# Changes to a minibinder against a predicted diverged CheY domain-containing protein from Methyloversatilis

The target is a predicted diverged CheY domain-containing protein from Methyloversatilis, and the binder is an 88-residue minibinder.

Target sequence: MAILVVGGDHPNQFADSAREAGVDRLHHWSGRRAADHHQPLPRDLRGIVLLIDHVNHGMAARVRKLASANGLPVIYAARSRSQVRNALAQLAA

Starting binder sequence: MKRTYEVDGYKISIVRDDGILNIDVRRLSTNRLVMAAGMVDEDDDSGELDVFLMKDDEVKGVIEVPLSFDASDEELVEKMRELIRKYQ

Here is the predicted structure of the unmutated complex.
């Protein structure tokens, strides 16, 4: 199963938490560049973690709408490792 | 282009870039984000601004506000003031 994390600059910081949660593929979008808002969602997602404090808020709104259209849960988190770890565990359950 | 307004003890920053509207509302005394808002100018968009209500760096709620992507800065600021009074 796969999870998408939107926001943040250093995706490797969540790799251990994703592995512990049983996530096979962790996708990452920076969410800071206007050009990124045209990307299609990766396939086979279990859900999305939005790092609202580290993403363009228009991009956050678009991701929220894309997730709704595809029936995908969205969990909002701050940049803290504990919040992201909890969000990943929740989606993987 | 970023435009910033200071009202009622809050700083409201509005950025419009490449079809994306981004709004930050921060309390002046702490510089903490209390609301984050945004929308994208797309053909099938319902004309709604998503407002993320923040407390202690957590999203406590999301509300959808009917609003045109082309709303003036004055209309955006007044809407943010209304939401501040209601939720902050």
């Amino acid at each position: 199963m796969a999870i998408l994390v939107v926001g943040g600059d250093h995706p490797n910081q969540f790799a251990d938490s994703a592995r512990e949660a049983g996530v096979d593929r962790l996708h990452h979008w920076s969410g800071r560049r206007a050009a990124d808002h045209h990307q299609p969602l990766p396939r086979d997602l279990r859900g999305i973690v939005l790092l609202i404090d580290h993403v363009n808020h228009g991009m956050a709104a678009r991701v929220r709408k894309l997730a709704s259209a595809n029936g995908l849960p969205v969990i909002y988190a701050a940049r803290s490792r504990s919040q992201v770890r909890n969000a990943l565990a929740q989606l993987a359950a | 282009m970023k435009r910033t307004y200071e009202v009622d003890g809050y700083k409201i920053s509005i950025v419009r870039d490449d079809g994306i509207l981004n709004i930050d509302v921060r309390r002046l005394s702490t510089n903490r984000l209390v609301m984050a808002a945004g929308m994208v100018d797309e053909d099938d968009d319902s004309g709604e601004l998503d407002v993320f209500l923040m407390k202690d760096d957590e999203v406590k709620g999301v509300i959808e506000v009917p609003l045109s992507f082309d709303a003036s800065d004055e209309e955006l600021v007044e809407k943010m003031r209304e939401l501040i009074r209601k939720y902050q």

The structures here are computed models, and each verdict on binding is drawn from those models and the scores of their interfaces, not from an experiment.

## 1. A37V

The first variant changes A37, on strand 4 of the binder, to valine. In the starting design, which serves as the first template, A37 makes only slight contact with target H57, a helix residue. The variant is expected to be a weaker binder, and the template stays as it was. The model doesn't settle on a pose, so V37's contacts can't be read. One possible reason is size: valine is bulkier than alanine, and there may be little spare room beside H57.

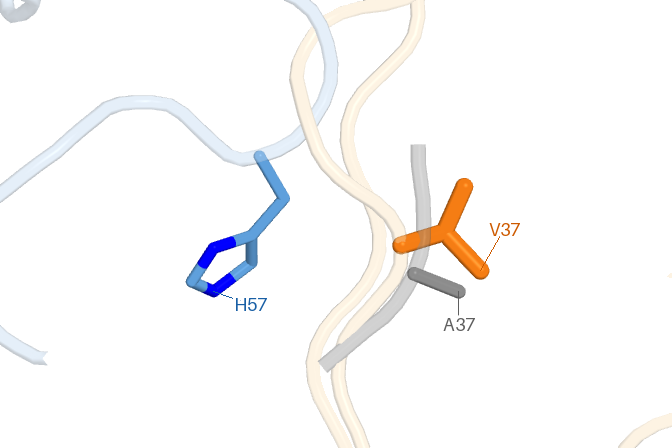
Close-up of A37V laid onto the earlier design's pose, with the old side chain in gray, the new one in orange and target H57 in blue. Throughout, dashed lines are the polar contacts of just the one model drawn; a bond that most other predictions lack is treated as absent in the text.

## 2. L33S

L33 lies in a binder loop and lightly touches target D53, itself in a loop. This change replaces a greasy side chain with a small polar one. Predicted binding is essentially unchanged, and the template is kept. S33 has no lasting contact with the target. Nearby, N22 gains an H-bond to H57 and the backbone of I23 gains another, while D24 loses its own. The leucine's light contact was probably worth little in this template.

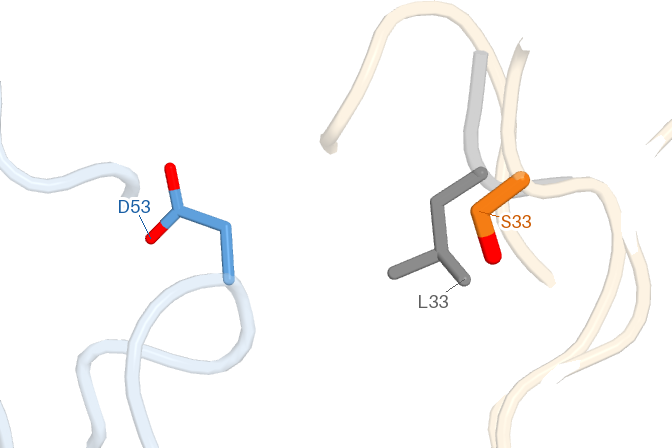
Close-up of L33S with target D53.

## 3. G38F, F52K, V62T

Three binder positions change together. G38, on strand 4, lightly touches target H57, G58 and A61. F52, on strand 5, packs against I52, A60 and Y76, and V62, on strand 6, against R64 and Y76. The variant ranks far lower than the template, which is retained. No reliable pose emerges, so the new contacts are unknown. Putting a charged lysine where F52 met a largely greasy surface is a plausible cause, but the bulky F38 and the polar T62 arrive with it, and the three can't be separated.

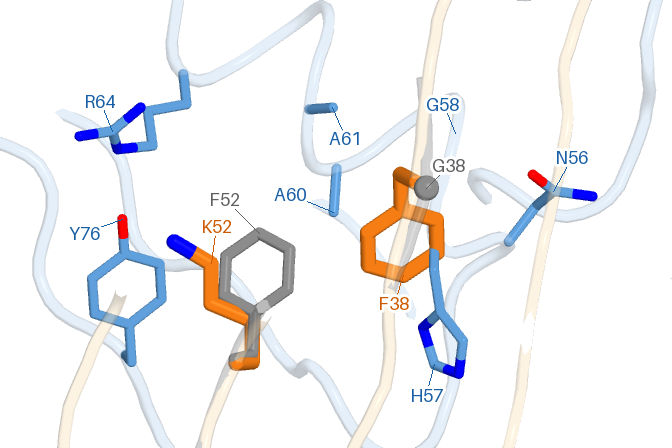
Close-up of G38F and F52K laid onto the earlier design's pose, with target N56, H57, G58, A60, A61, R64 and Y76.

## 4. L33F, E48V, V62L

Here L33 lightly touches target D53, E48 on strand 5 lightly touches K65, and V62 packs against R64 and Y76. All three become greasy residues of another kind or size. In silico, the variant performs about as well as the template, which doesn't change. F33 now packs against H57, V48 loses steady contact, and L62 keeps R64 but not Y76. N22 also gains an H-bond to H57. Gains and losses may simply offset each other.

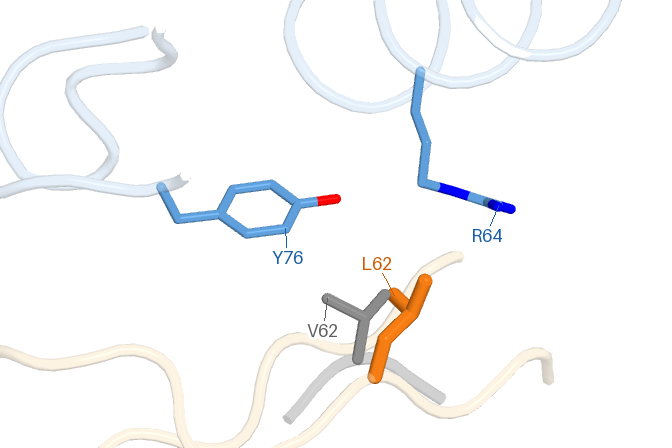
Close-up of V62L with target R64 and Y76.

## 5. L21I, E42Q, D50S

L21, on strand 3, lightly touches target G58. E42, in a loop, forms a salt bridge with R62, and D50, on strand 5, forms one with R64 while packing against A61. The changes swap one greasy residue for another and remove two negative charges. Predicted binding is much the same, and the template stands. I21 still touches G58 and S50 still packs against A61, but Q42 has no steady contact and both salt bridges are gone. E48 gains one with K65, which may compensate in part. Elsewhere, I20 loses its packing on G58 and E64 its packing on R64.

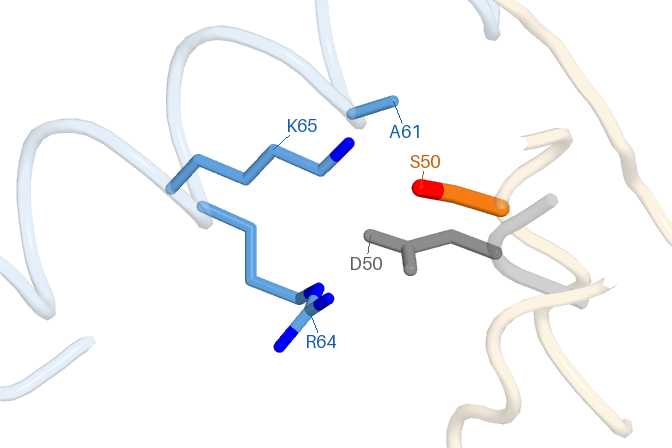
Close-up of D50S with target A61, R64 and K65.

## 6. D18W, D45E, E64Q

D18, in a loop, packs against target A34. D45, also in a loop, has no steady contact, and E64, on strand 6, both packs against R64 and forms a salt bridge with it. The variant ranks level with the template, so nothing is carried forward. W18 reaches A35 as well as A34, E45 remains without contact, and Q64 still packs against R64 but, being neutral, has no salt bridge. N22 gains an H-bond to H57, while V40 loses its packing on G58 and V62 its packing on R64. The wider contact from W18 may be balanced by these losses.

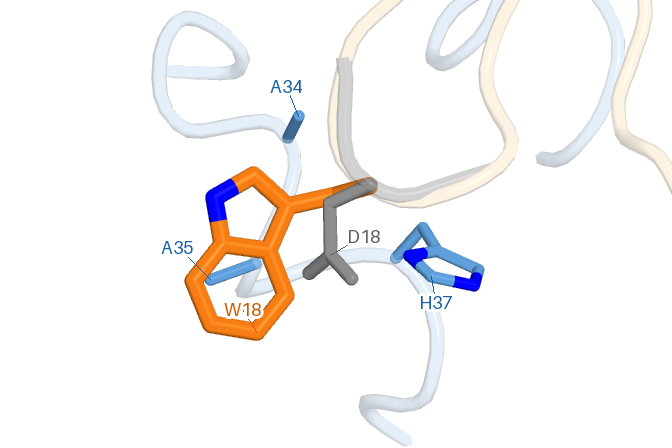
Close-up of D18W with target A34, A35 and H37.

## 7. N22Q

N22, on strand 3, packs against target N56 and H57, and its side chain H-bonds to the backbone of H57. Glutamine carries the same amide group on a longer side chain. The change leaves predicted binding about where it was, and the template remains in place. Q22 keeps every listed contact of N22, which fits the shared chemistry of the two side chains.

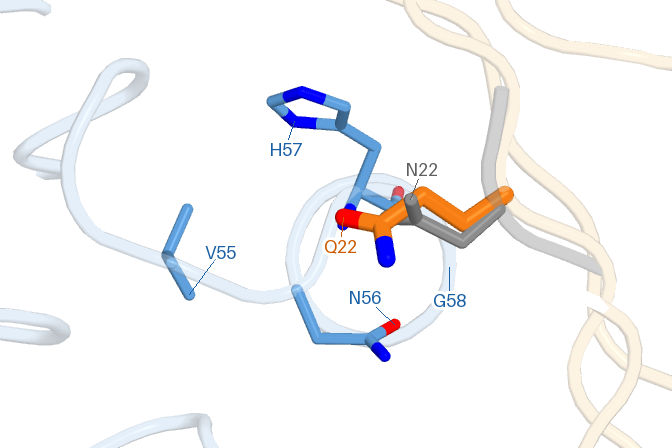
Close-up of N22Q with target V55, N56, H57 and G58.

## 8. N22V, F52R, V62N

This variant takes away the amide of N22, which packs against target N56 and H57 and H-bonds to the backbone of H57. It also puts a positive charge at F52, which packs against I52, A60 and Y76, and a polar amide at V62, which packs against R64 and Y76. It is expected to be a much weaker binder, and the template is unchanged. The model gives no trustworthy pose. Arginine is a poor match for the greasy contacts of F52, and valine can't H-bond through its side chain, but the share of each change is unknown.

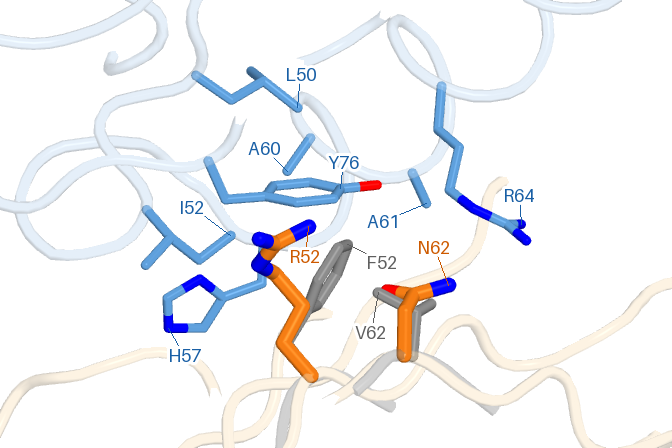
Close-up of F52R and V62N laid onto the earlier design's pose, with target L50, I52, H57, A60, A61, R64 and Y76.

## 9. D18Y, A36N, F52E

D18 packs against target A34, A36 on strand 4 packs against H57, and F52 packs against I52, A60 and Y76. The changes bring in an aromatic ring, a polar amide and a negative charge. The template outperforms this variant in silico by a wide margin and is kept. The new contacts can't be read with any confidence. A charge in place of F52's ring is again a likely burden, though A36N or D18Y could also contribute.

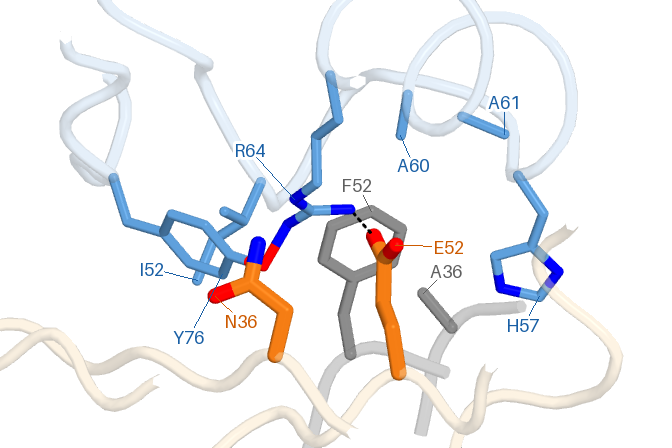
Close-up of A36N and F52E with target I52, H57, A60, A61, R64 and Y76.

## 10. A36E, D50Y, F52I

A36 packs against target H57. D50 packs against A61 and forms a salt bridge with R64, and F52 packs against I52, A60 and Y76. This time position 52 stays greasy but loses its aromatic ring, while position 36 gains a charge and position 50 loses one. The changes are predicted to impair binding severely, and the template holds its place. Without a dependable pose, the contacts can't say which change matters most. The larger, charged E36 may fit badly against H57.

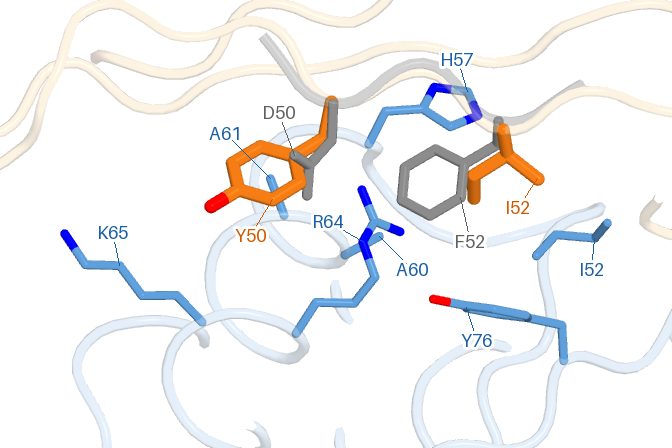
Close-up of D50Y and F52I with target I52, H57, A60, A61, R64 and K65, and Y76.

## 11. A36S

This variant tests position 36 alone. A36 packs against target H57, and serine adds just one hydroxyl group to that small side chain. Predicted binding is greatly reduced, and A36 stays in the template. No clear pose is available to show what S36 touches. The added polarity may be unwelcome where alanine packs, but the contacts don't explain so large an effect from so small a change.

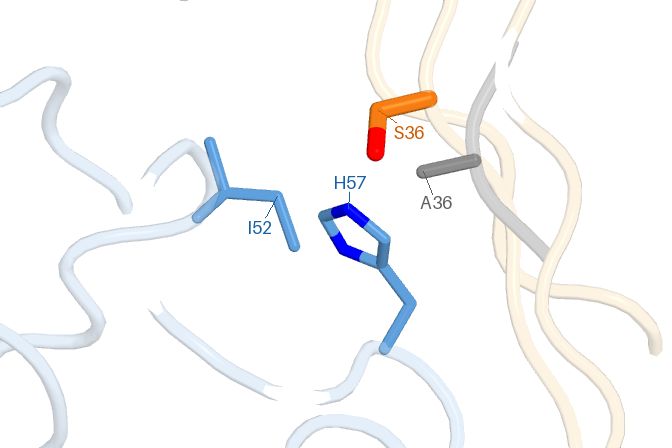
Close-up of A36S with target I52 and H57.

## 12. N22D

N22 packs against target N56 and H57 and H-bonds through its side chain to the backbone of H57. Aspartate is nearly the same size but carries a negative charge. The variant is expected to be a stronger binder, and D22 enters the template. D22 keeps the packing and now H-bonds to the side chain of H57. L21 gains a backbone-to-backbone H-bond with G58, and R26 a salt bridge with D53. An acid can pair favorably with histidine, which is a likely reason for the gain.

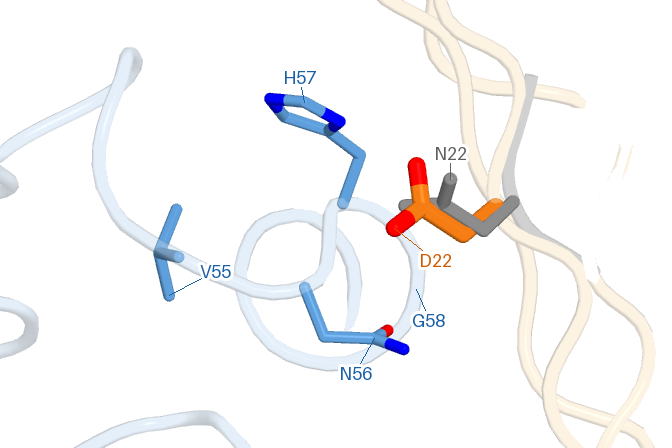
Close-up of N22D with target V55, N56, H57 and G58.

## 13. L21M, L33Y, F52M

In the new template, L21 shares a backbone H-bond with target G58, L33 packs against D53, and F52 packs against I52, A60, R64 and Y76. The variant ranks lower, so none of its changes is kept. M21 retains the backbone H-bond and Y33 packs against H57, but M52 touches only H57 and Y76. The salt bridge between R26 and D53 is also lost. The narrower contact of M52, which has no ring, may be part of the cause, though the changes aren't tested separately.

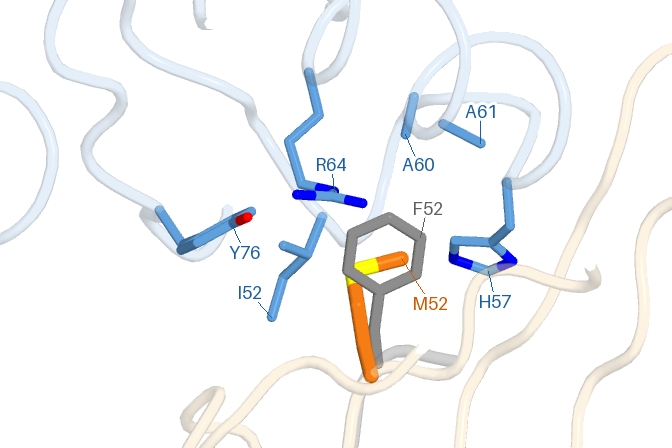
Close-up of F52M with target I52, H57, A60, A61, R64 and Y76.

## 14. M39L

M39, on strand 4, lightly touches target G58 and A61. Leucine is also greasy, but branched. This single change is predicted to improve binding, and L39 joins the template. L39 makes the same light contacts as before, while D43 gains a salt bridge with R62. That new pairing of opposite charges may help, but the direct contacts of residue 39 don't account for the improvement.

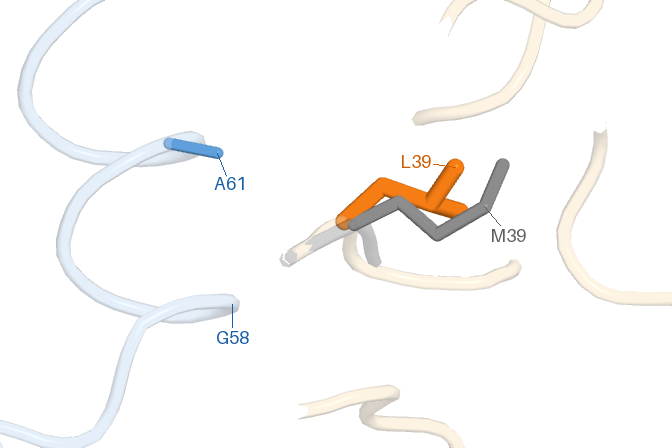
Close-up of M39L with target G58 and A61.

## 15. D22E, M54F, E64I

D22 packs against target N56 and H57 and H-bonds to H57. M54, on strand 5, packs against I52, and E64 forms a salt bridge with R64. The variant falls far below the template, which is retained. E22 H-bonds to both N56 and H57, and F54 still packs against I52. I64 packs against R64 but can't form a salt bridge. E48 and D50 gain contacts with K65 and R64, while V62 loses its packing on R64. Losing the charge at position 64 may hurt, but the contacts don't explain the size of the drop.

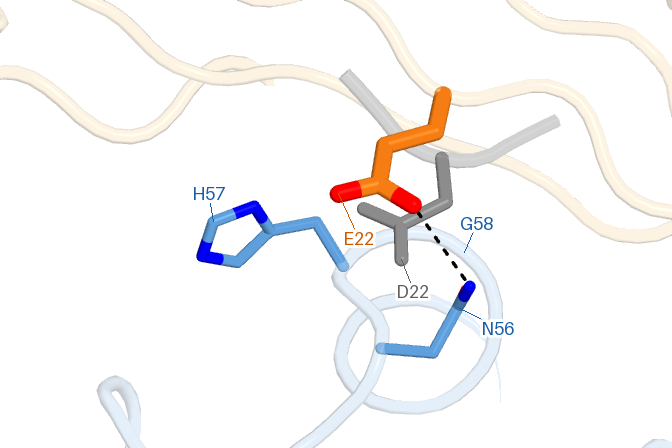
Close-up of D22E with target N56, H57 and G58.

## 16. I20V, A36G, D50V

I20, on strand 3, packs against target A34, G58 and M59. A36 packs against H57, and D50 packs against A61 and forms a salt bridge with R64. The changes trim two side chains and make the third greasy. Together they outperform the template in silico, and all three are carried forward. V20 now packs against A34, H37 and G58, G36 only grazes H57, and V50 keeps A61 but gives up the salt bridge. D17 gains packing on A34, L33 on H57, and V40 exchanges G58 for H37. The smaller residues may let the surfaces settle together better, though no single change can take the credit.

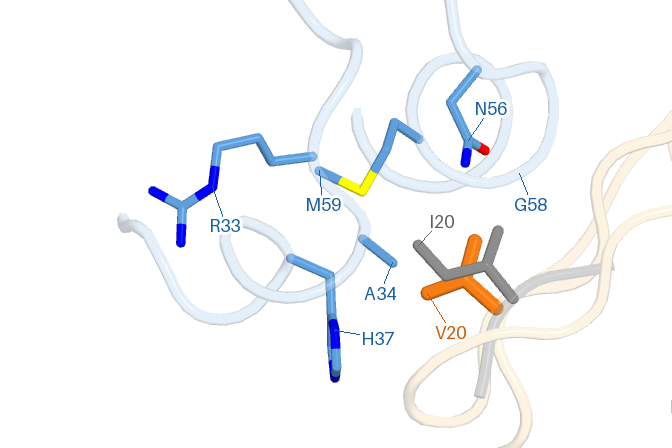
Close-up of I20V with target R33, A34, H37, N56, G58 and M59.

## 17. G36K

G36 now sits lightly against target H57. Lysine puts a long, positively charged side chain there. The variant is predicted to bind far more weakly, and the template keeps its glycine. The pose is too uncertain for K36's contacts to be read. Its bulk and charge are the likely problem in a spot occupied until now by very small residues.

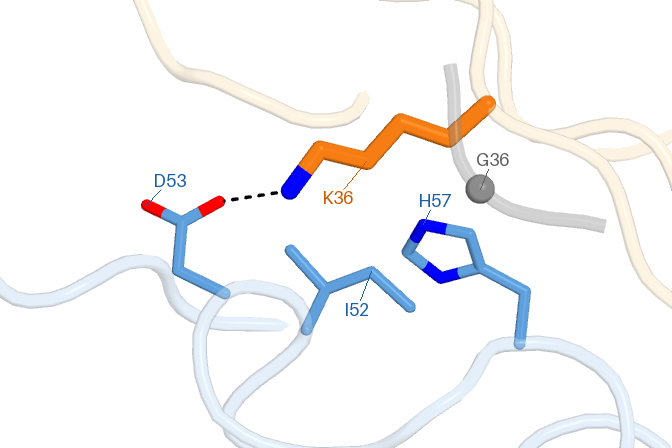
Close-up of G36K with target I52, D53 and H57.

## 18. D17E, M54L, L67M

D17, on strand 2, packs against target A34, M54 packs against I52, and L67, in a loop, has no steady contact. Each change keeps the general character of its residue. The variant ranks higher than the template, and all three changes are adopted. E17 still packs against A34, L54 moves its packing from I52 to A78, and M67 remains without contact. V50 gains packing on R64, while V40 loses its packing on R62. The new greasy contact with A78 may help, but the effects of the three changes aren't separated.

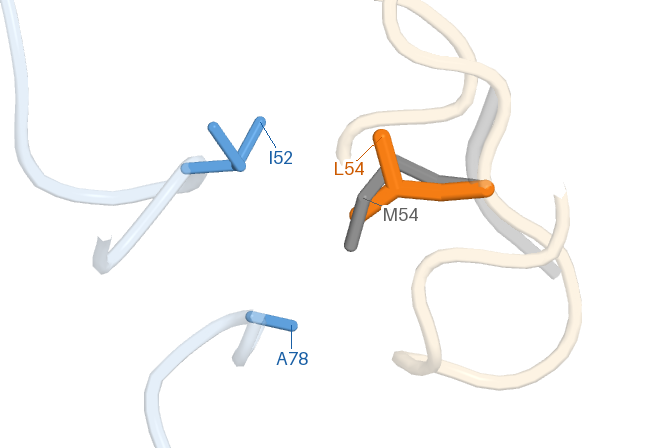
Close-up of M54L with target I52 and A78.

## The best design

The variant carrying D17E, M54L and L67M is the best overall, and it is predicted to be a far stronger binder than the starting design. It also holds I20V, N22D, A36G, M39L and D50V.

Final binder sequence: MKRTYEVDGYKISIVREDGVLDIDVRRLSTNRLVMGAGLVDEDDDSGELVVFLLKDDEVKGVIEVPMSFDASDEELVEKMRELIRKYQ

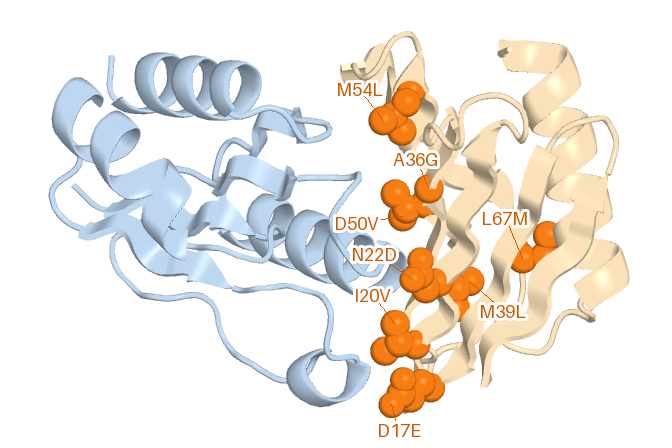
The whole final complex, with the target in pale blue, the binder in pale orange and the side chains that differ from the start as orange spheres.

## What this target wants from a binder

The predictions favor a binder that meets target H57 with a short acid. At position 22, aspartate improves on asparagine by itself, while glutamine only matches it. Valine and glutamate appear only in variants that fall far behind, each alongside other changes.

Beside H57, position 36 calls for a very small, nonpolar residue. Alanine and glycine both occur in successful templates, whereas serine and lysine, each tested alone, are heavily penalized. Asparagine and glutamate also appear only in poor variants. At neighboring position 37, valine is worse than alanine.

Position 52 favors phenylalanine, which packs against target I52, H57, A60 and Y76 in the final model. Every variant that replaces it ranks lower, whether with a charged residue, isoleucine or methionine, but always in company with other changes. Around it, greasy side chains suit positions 20, 54, 59 and 62, with 59 never varied.

Charge looks useful at the edges, where E42 and E64 face target K65 and R64 and R26 faces D53. Not every salt bridge is essential: variants without those of E42, D50 or E64 can hold level or, in the case of D50V, improve in combination.

The main things to avoid are bulk or polarity at position 36 and, more tentatively, charge at position 52.